The target is UPF0457 protein GTNG_2792 from Geobacillus thermodenitrificans.

Target sequence: MMSGIKVEKLNDKLVISWLLSKIEVPISDIVKVTFDDTYGGEEKTAIRIGTPYGATDRLVILTHSNTYILFTTDAISIKNKIFSFINEQLQQK

Starting antibody Fv, with heavy (HC) and light (LC) chains each numbered sequentially: VH: QITLKESGPTLVKPTQTLTLTCTFSGFSLSEFGLGVSWIRQPPGKALEWLASIYSNGKTYNNPSLKSRLTVTKDTSKNQVVLTMTNMDPVDTATYYCARKLRNLEVYLGLDIWGQGTLVTVSS VL: DIQMTQSPSSLSTSVGDRVTITCRASQDISNDLAWYQQKPGKAPKLLIYAADNLESGVASRFSGSGSGTDFTFTISSLQPEDVATYFCQQEHSFVFTFGQGTKLEIK

A model of the two together, with the target as the first chain:
């Protein structure tokens, strides 16, 4: 069953929620947000969030610390939210 | 107008520590997604990346030189400092600092470079 | 480390000729490749980023192509001011590597 991955901004962090898990990523640590799976699909150390089976797309969040792969039906919407959070962070400073 | 300029000694002796300062204007490392990289070029040879420091304070060092390199920043002064220990004559090169520009979908290369400073290592 | 192999190491050709330089990565680097021009005694100048995007202010005779491991840099019609050494550079990893350079001369 598809479970929703949700993203929100809390202060200077991107918060990724799925099931009972929350992951906080400093927005300043984000390097790239892309559908290109060459960054995450082949890396064993990537942190996978969501179920990779079913009707999901991949959203790759590359950071200075970790690579995150989100399996979601809402990949475009989540990418747009993350870009919006980054723009908010730039304007605050 | 964006500029970067390298400063520091032009002559060091073997075993000494080299300290170079990159002073820049027209941008700040308080801006997300920006970084400064150090690159060197021995006379007549290829470019070699040394280290990078990003706006969030994260640093990366060339693994072939890892323990010799330290890079730090002073955001209020628009400066990045490279420290390289145990200098040897093979380290004689022109040293550059350059702005690393990124956006979230594509990398934008090293878009603005300093003029470079020649550092000679000899007794 | 991601190795970058650049070919040829030097090239001598005539004004108006088409120039082609290639760069091969030791692993898939997507489109994370830049091309630089360096004239003697000067700092490198960024020409192309993300494999095929022309940097602002760079002449339209310069172009790039490729993805994955094989990349090509082209000057459509060589001009006298294009005499320089050209470098490719990968930025797919945070450990950047450059090709060894291609010295371009006019006959």
């Amino acid at each position: 069953m598809m479970s929703g991955i949700k993203v929100e901004k809390l202060n200077d962090k991107l918060v990724i929620s799925w099931l009972l898990s929350k992951i906080e990523v400093p927005i300043s640590d984000i390097v790239k947000v892309t559908f290109d799976d060459t960054y995450g699909g082949e890396e064993k150390t990537a942190i996978r969030i969501g179920t990779p089976y079913g009707a999901t797309d991949r959203l790759v969040i590359l950071t200075h610390s970790n690579t995150y792969i989100l399996f979601t039906t809402d990949a475009i919407s989540i990418k747009n939210k993350i870009f919006s959070f980054i723009n908010e962070q730039l304007q605050q400073k | 107008q964006i500029t970067l300029k390298e400063s520091g000694p032009t002559l060091v002796k073997p075993t000494q520590t080299l300290t170079l300062t990159c002073t820049f204007s027209g941008f700040s490392l308080s801006e997300f997604g920006l970084g400064v990289s150090w690159i060197r070029q021995p006379p007549g040879k290829a470019l070699e990346w040394l280290a990078s420091i990003y706006s969030n304070g994260k640093t990366y060092n060339n693994p072939s030189l890892k323990s010799r390199l330290t890079v730090t920043k002073d955001t209020s002064k628009n400066q990045v400092v490279l420290t390289m220990t145990n200098m040897d004559p093979v380290d004689t090169a022109t040293y550059y600092c350059a702005r690393k520009l990124r956006n979230l979908e594509v990398y934008l290369g090293l878009d603005i470079w300093g003029q470079g400073t020649l550092v000679t290592v000899s007794s | 480390d991601i190795q970058m192999t650049q070919s040829p190491s030097s090239l001598s050709t005539s004004v108006g000729d088409r120039v082609t330089i290639t760069c091969r990565a030791s692993q898939d680097i997507s489109n994370d490749l830049a091309w630089y021009q360096q004239k003697p005694g000067k700092a490198p100048k960024l020409l192309i980023y993300a494999a095929d995007n022309l940097e602002s202010g760079v002449a339209s005779r310069f172009s790039g192509s490729g993805s994955g491991t094989d990349f090509t840099f082209t000057i459509s019609s060589l001009q006298p001011e294009d005499v320089a050494t050209y470098f490719c550079q990968q930025e797919h990893s945070f450990v950047f590597t450059f090709g060894q350079g291609t010295k371009l001369e006019i006959k």

All structures and binding effects described here come from computational prediction, and none has been measured.

Step 1 introduces HC K58R and Y60H in CDR-H2, and the pair is expected to enhance affinity. The starting antibody has no reliable placement on the target. Now HC R58 forms a salt bridge with target D29, lies against H64 and hydrogen bonds to S65, while HC H60 both touches and hydrogen bonds to target H64. Arginine's broad, charged tip plausibly suits this polar patch, although either change could be responsible. This design becomes the baseline.

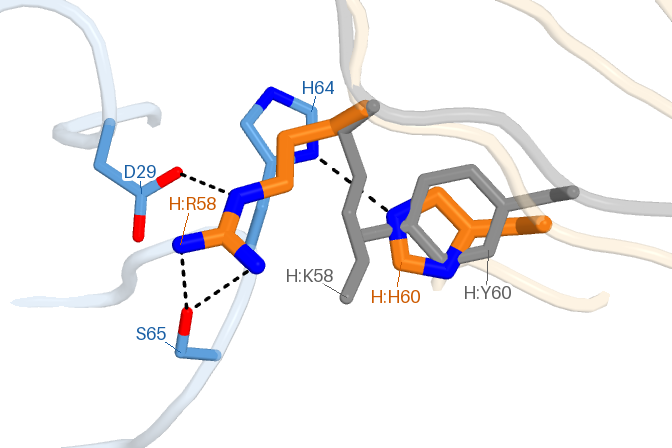
HC K58R and Y60H beside target D29, H64 and S65, with old side chains gray, new ones orange and target residues blue. Only one of the repeated predictions is pictured each time, with dashes for its possible hydrogen bonds; the description keeps to bonds found in a majority of the models.

Step 2 combines HC R58K and Y107P with LC N31D, and is predicted to bind far more weakly. In the baseline, HC R58 pairs with target D29, HC Y107 rests on target V31 and K32, and LC N31 has no consistent partner. The variant cannot be placed with confidence, so contacts do not reveal which change does the damage.

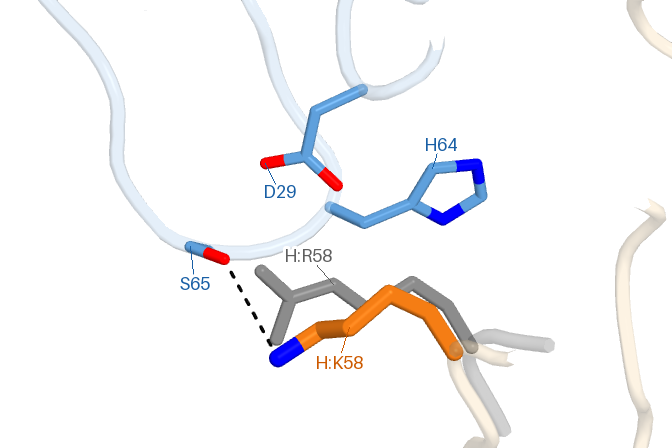
HC R58K with target D29, H64 and S65.

In step 3, HC F32L and R58K with LC V95I give a poorer predicted binder. HC F32 normally lies against target S28, I86 and L90, whereas LC V95 makes no lasting contact. Leucine may cover that helical surface less well than a ring, but the new complex is too uncertain to tell.

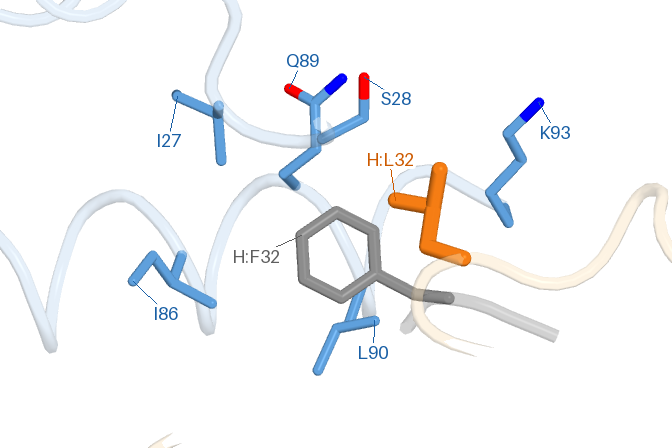
HC F32L near target S28, I86 and L90.

Step 4 makes HC V106Q and Y107P plus LC S93K, a set predicted to be neutral. Both HC positions lose touch with the target strand carrying V31 and K32, and LC D32 loses its salt bridge to target K32. Meanwhile LC K93 reaches target L62 and pairs with E43, where serine had no steady contact. Gains and losses may cancel, and the baseline stays.

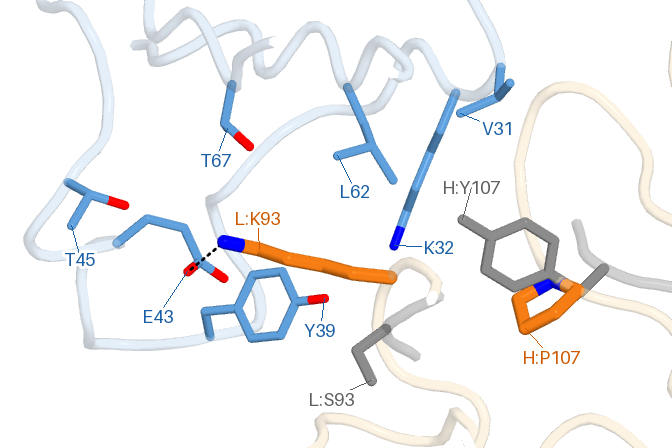
LC S93K and HC Y107P with target V31, K32, E43 and L62.

Step 5, HC R58K, R102S and Y107P, is expected to leave affinity about the same. HC K58 reproduces arginine's contacts with target D29, H64 and S65. HC position 102 trades marginal contact with target I86 and L90 for marginal contact with V31, and HC P107 only grazes target K32. Tolerance of lysine and proline here casts suspicion on LC N31D in step 2, unless HC R102S compensates. Nothing is carried forward.

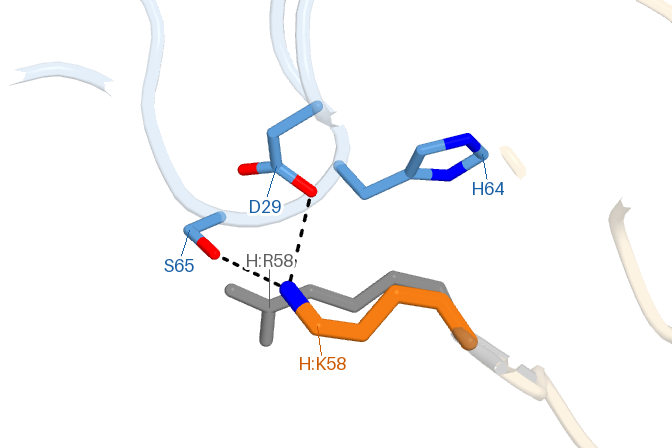
HC R58K alongside target D29, H64 and S65.

Step 6 brings in HC H60T, L104F and Y107E, which are predicted to be strongly deleterious. In the baseline, HC L104 sits against target F83 and I86 while its backbone hydrogen bonds to that of V33. HC H60 engages target H64, and HC Y107 covers target V31 and K32. With all these sites altered, no dependable binding mode emerges and the cause remains open.

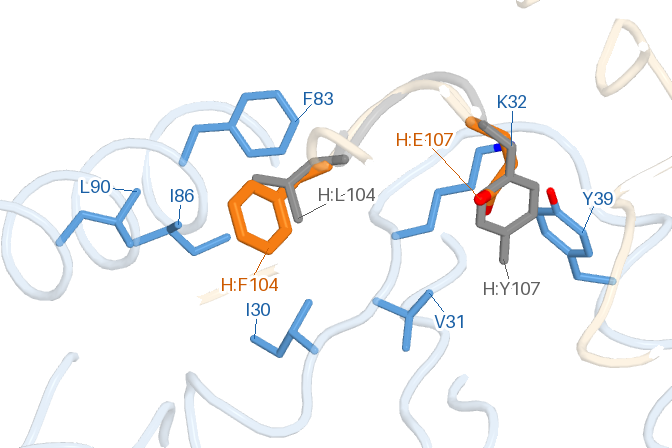
HC L104F and Y107E among target V31, K32, F83 and I86.

With HC L104Q and Y107E plus LC H92S, step 7 is expected to be a much weaker binder. Its placement is unreliable, but the old contacts suggest reasons. Polar glutamine is a poor match for target F83 and I86, and serine may be too short to replace LC H92, which hydrogen bonds to target T38 and leans on Y39.

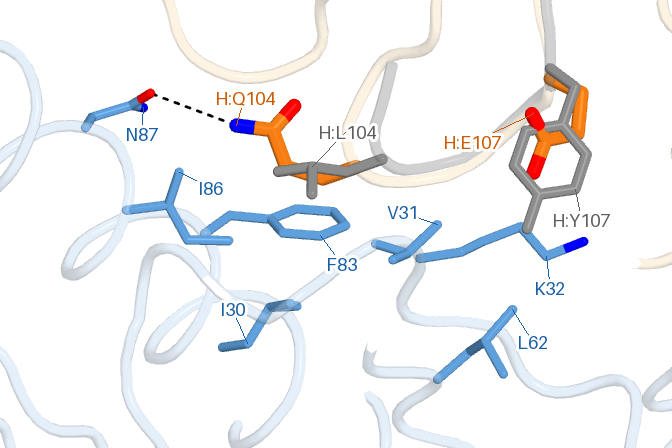
HC L104Q and Y107E near target V31, K32, F83 and I86.

Step 8 tests HC R58Y and L104E with LC F94Q, and is expected to reduce affinity sharply. The changes remove the charge that pairs with target D29, put an acid where leucine met target F83 and I86, and take away the ring lying on target V31, T63 and H64. Any of these could explain why no convincing complex forms.

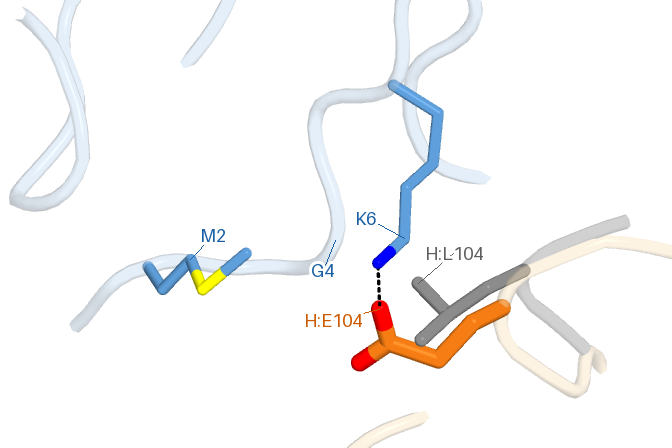
HC L104E, with the old binder overlaid on the new pose, near target M2, G4 and K6.

In step 9, HC G35A and V106Q with LC S93L are predicted to be beneficial. LC L93 nestles against target Y39 and L62, which serine did not steadily reach. HC position 35 has no regular partner before or after, HC Q106 gives up valine's faint contact with target K32, and HC Y107 also leaves that lysine. Added hydrophobic packing is the likeliest explanation, though it is not tested alone. All three changes join the baseline.

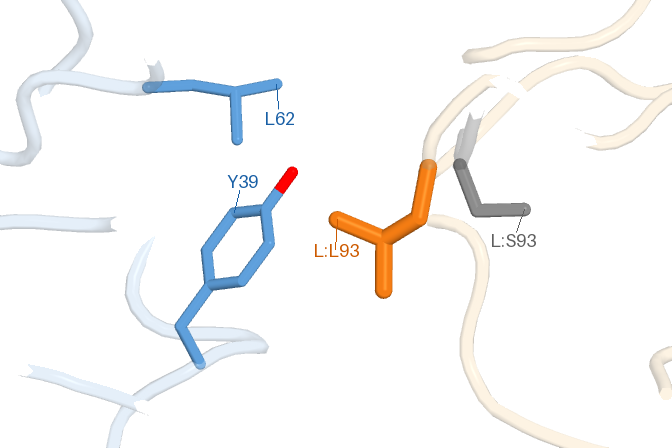
LC S93L with target Y39 and L62.

Step 10 joins HC N56T to LC L93G and F94E, giving a far poorer predicted binder with no trustworthy placement. Glycine removes the side chain on target Y39 and L62, and glutamate replaces a ring on target V31, L62 and H64, so lost hydrophobic contact is a reasonable inference. Threonine may also miss the hydrogen bond from HC N56 to the target S28 backbone.

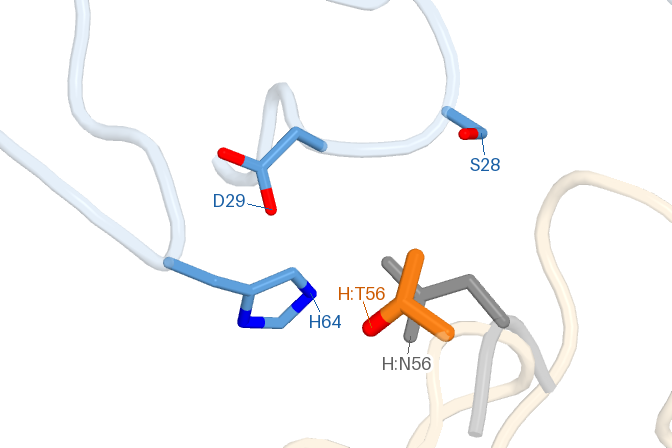
HC N56T beside target S28, D29 and H64.

Step 11 carries HC F32R and R102W with LC I29S, and is predicted to bind more tightly. HC R32 keeps contact with target I86, leaves L90 and hydrogen bonds to the backbone of I27 and I30. HC W102 rests on target V31 as arginine did, but without placing a positive charge beside target K32, which may relieve repulsion. LC S29 just brushes target T38. The three changes share the credit and enter the baseline.

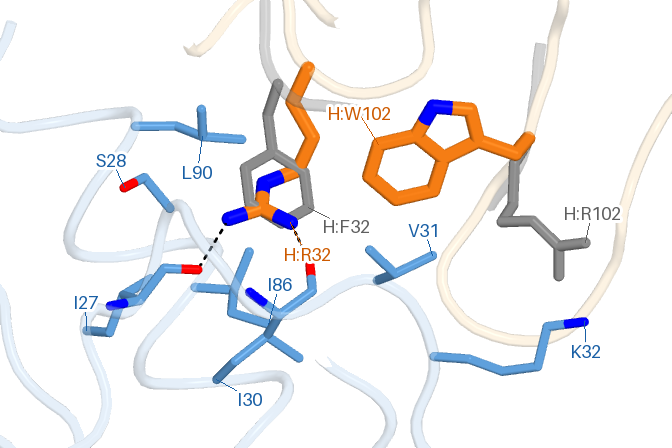
HC F32R and R102W with target I27, I30, V31, K32 and I86.

For step 12, HC R58H with LC D28Y and F94I is predicted to be neutral. HC H58 exchanges the salt bridge to target D29 for a hydrogen bond, and LC I94 only skims target V31, L62, T63 and H64, which phenylalanine covered. Perhaps in compensation, LC Y28 reaches target Y39, G40 and the D37 backbone, where aspartate touched only T38. The baseline is unchanged.

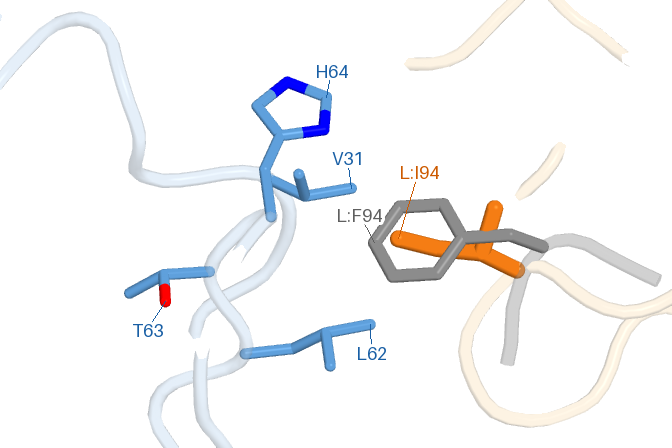
LC F94I with target V31, L62, T63 and H64.

Step 13 applies HC R32F, G33Y and L101K, and is expected to be a stronger binder. The restored HC F32 gives up arginine's hydrogen bonds to lie on target S28 and L90. HC Y33 also meets target L90, where glycine offered no contact, while HC position 101 remains without a steady partner. Aromatic coverage of the leucine may explain the gain, and all three changes pass into the baseline.

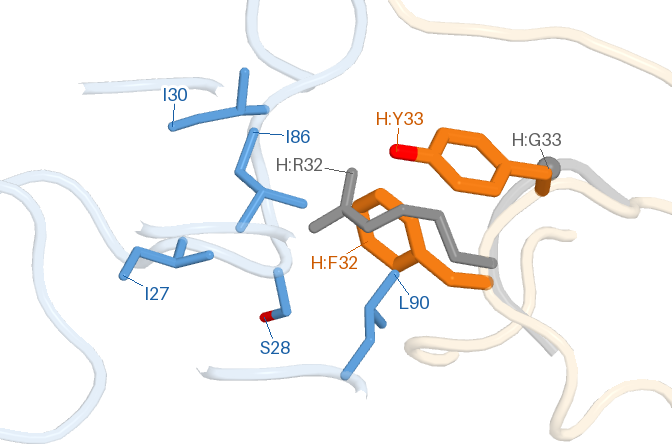
HC R32F and G33Y near target S28, I86 and L90.

Step 14, HC R58H with LC S30R and D32S, is expected to reduce affinity greatly. The salt bridges from HC R58 to target D29 and from LC D32 to target K32 disappear, as do the hydrogen bonds from LC S30 and D32 to target Y39. LC R30 instead pairs with target D36 and bonds to T34, apparently too little in return. Because step 12 tolerates HC R58H, the LC changes are the likelier cause.

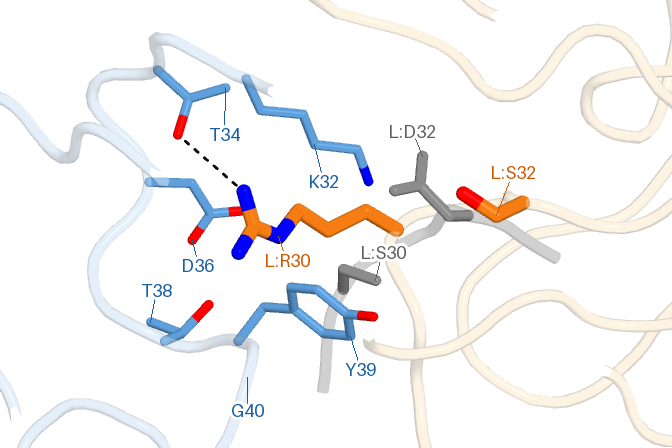
LC S30R and D32S with target K32, T34, D36 and Y39.

In step 15, HC N56L, R58S and W102F are predicted to be highly deleterious. Leucine cannot make asparagine's side-chain hydrogen bond to the target S28 backbone, serine cannot form a salt bridge with target D29, and phenylalanine offers target V31 a smaller ring. Weakened polar anchoring is plausible, but the modelled complex is too doubtful to confirm it.

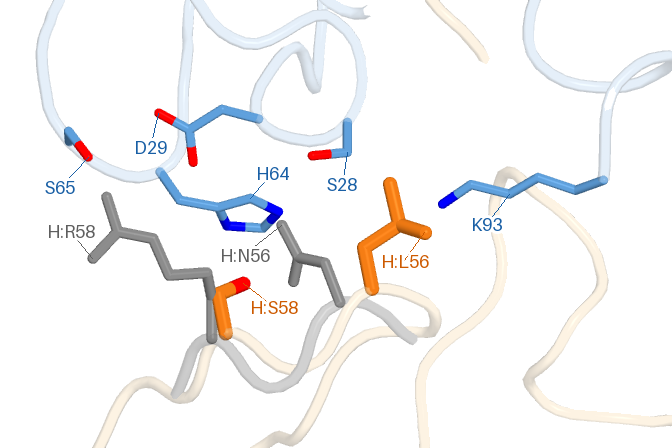
HC R58S and N56L near target S28, D29, H64 and S65.

Step 16 makes HC R58K and W102G plus LC E91D, and is predicted to bind more weakly. HC K58 retains the salt bridge to target D29 but loses the bond to S65. HC G102 leaves target V31, and LC D91 loses glutamate's slight contact with target K32. Removing the large tryptophan ring probably contributes, although its effect is not isolated.

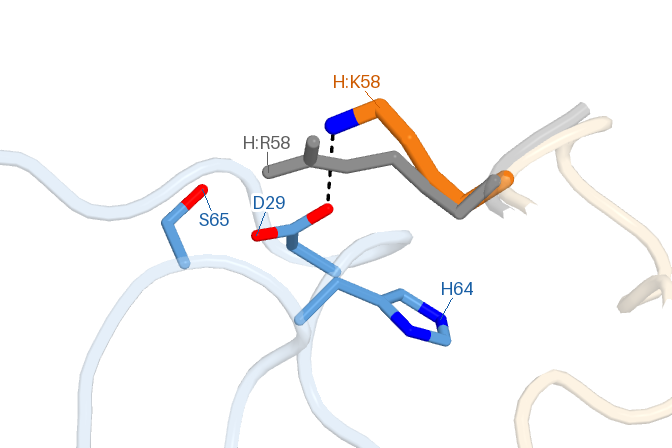
HC R58K next to target D29, H64 and S65.

Step 17 combines HC L104W with LC H92W and F94Y, and is a much poorer predicted binder. HC W104 keeps leucine's contacts and adds target I30, V31 and L90. LC W92 stays on target Y39, and LC Y94 gains hydrogen bonds to the backbone of target T63 and H64. Elsewhere, HC Y33 leaves target L90 and LC S30 loses its bond to target T38. Crowding is possible, but these contacts do not explain so large a drop.

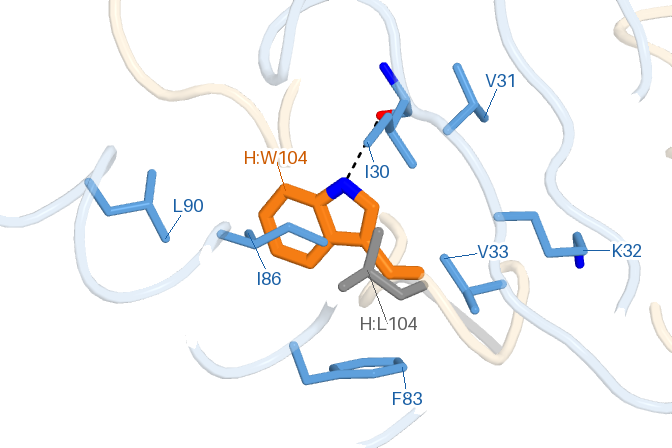
HC L104W among target I30, V31, V33, F83, I86 and L90.

The best design is that of step 13, a far better predicted binder than the start, with a confidently modelled interface. It carries HC G33Y, G35A, K58R, Y60H, L101K, R102W and V106Q, together with LC I29S and S93L.

Final sequence: VH: QITLKESGPTLVKPTQTLTLTCTFSGFSLSEFYLAVSWIRQPPGKALEWLASIYSNGRTHNNPSLKSRLTVTKDTSKNQVVLTMTNMDPVDTATYYCARKKWNLEQYLGLDIWGQGTLVTVSS VL: DIQMTQSPSSLSTSVGDRVTITCRASQDSSNDLAWYQQKPGKAPKLLIYAADNLESGVASRFSGSGSGTDFTFTISSLQPEDVATYFCQQEHLFVFTFGQGTKLEIK

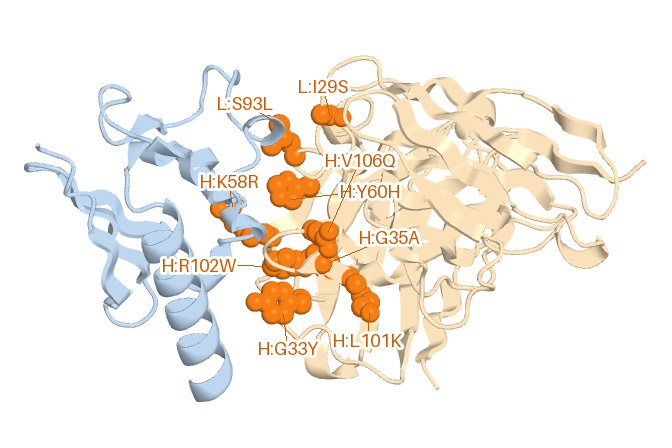
The whole final complex, with the target pale blue, the binder pale orange and side chains that differ from the start as orange spheres.

Against this target, the predictions favor polar anchors combined with fitted hydrophobic packing. In CDR-H2, they favor HC N56 for the target S28 backbone, HC R58 for target D29 and S65, and HC H60 for target H64. Lysine or histidine at HC 58 is tolerated in some combinations. Acids suit the target's lysines, with LC D32 facing K32 and HC E105 facing K79, while LC S30 and H92 engage the surface around target Y39.

For packing, the models favor aromatic HC F32 and Y33 over target L90, a large uncharged HC W102 on target V31, LC L93 on target Y39 and L62, and LC F94 across target V31 and L62 to H64. Leucine is preferred at HC 104, beside target F83 and I86: every design with a polar, acidic or aromatic replacement is predicted to bind far more weakly, though each also carries other changes. The predictions likewise argue against polar residues at LC 94, glycine at the packing positions, removing several polar anchors together, and enlarging several well-seated side chains at once.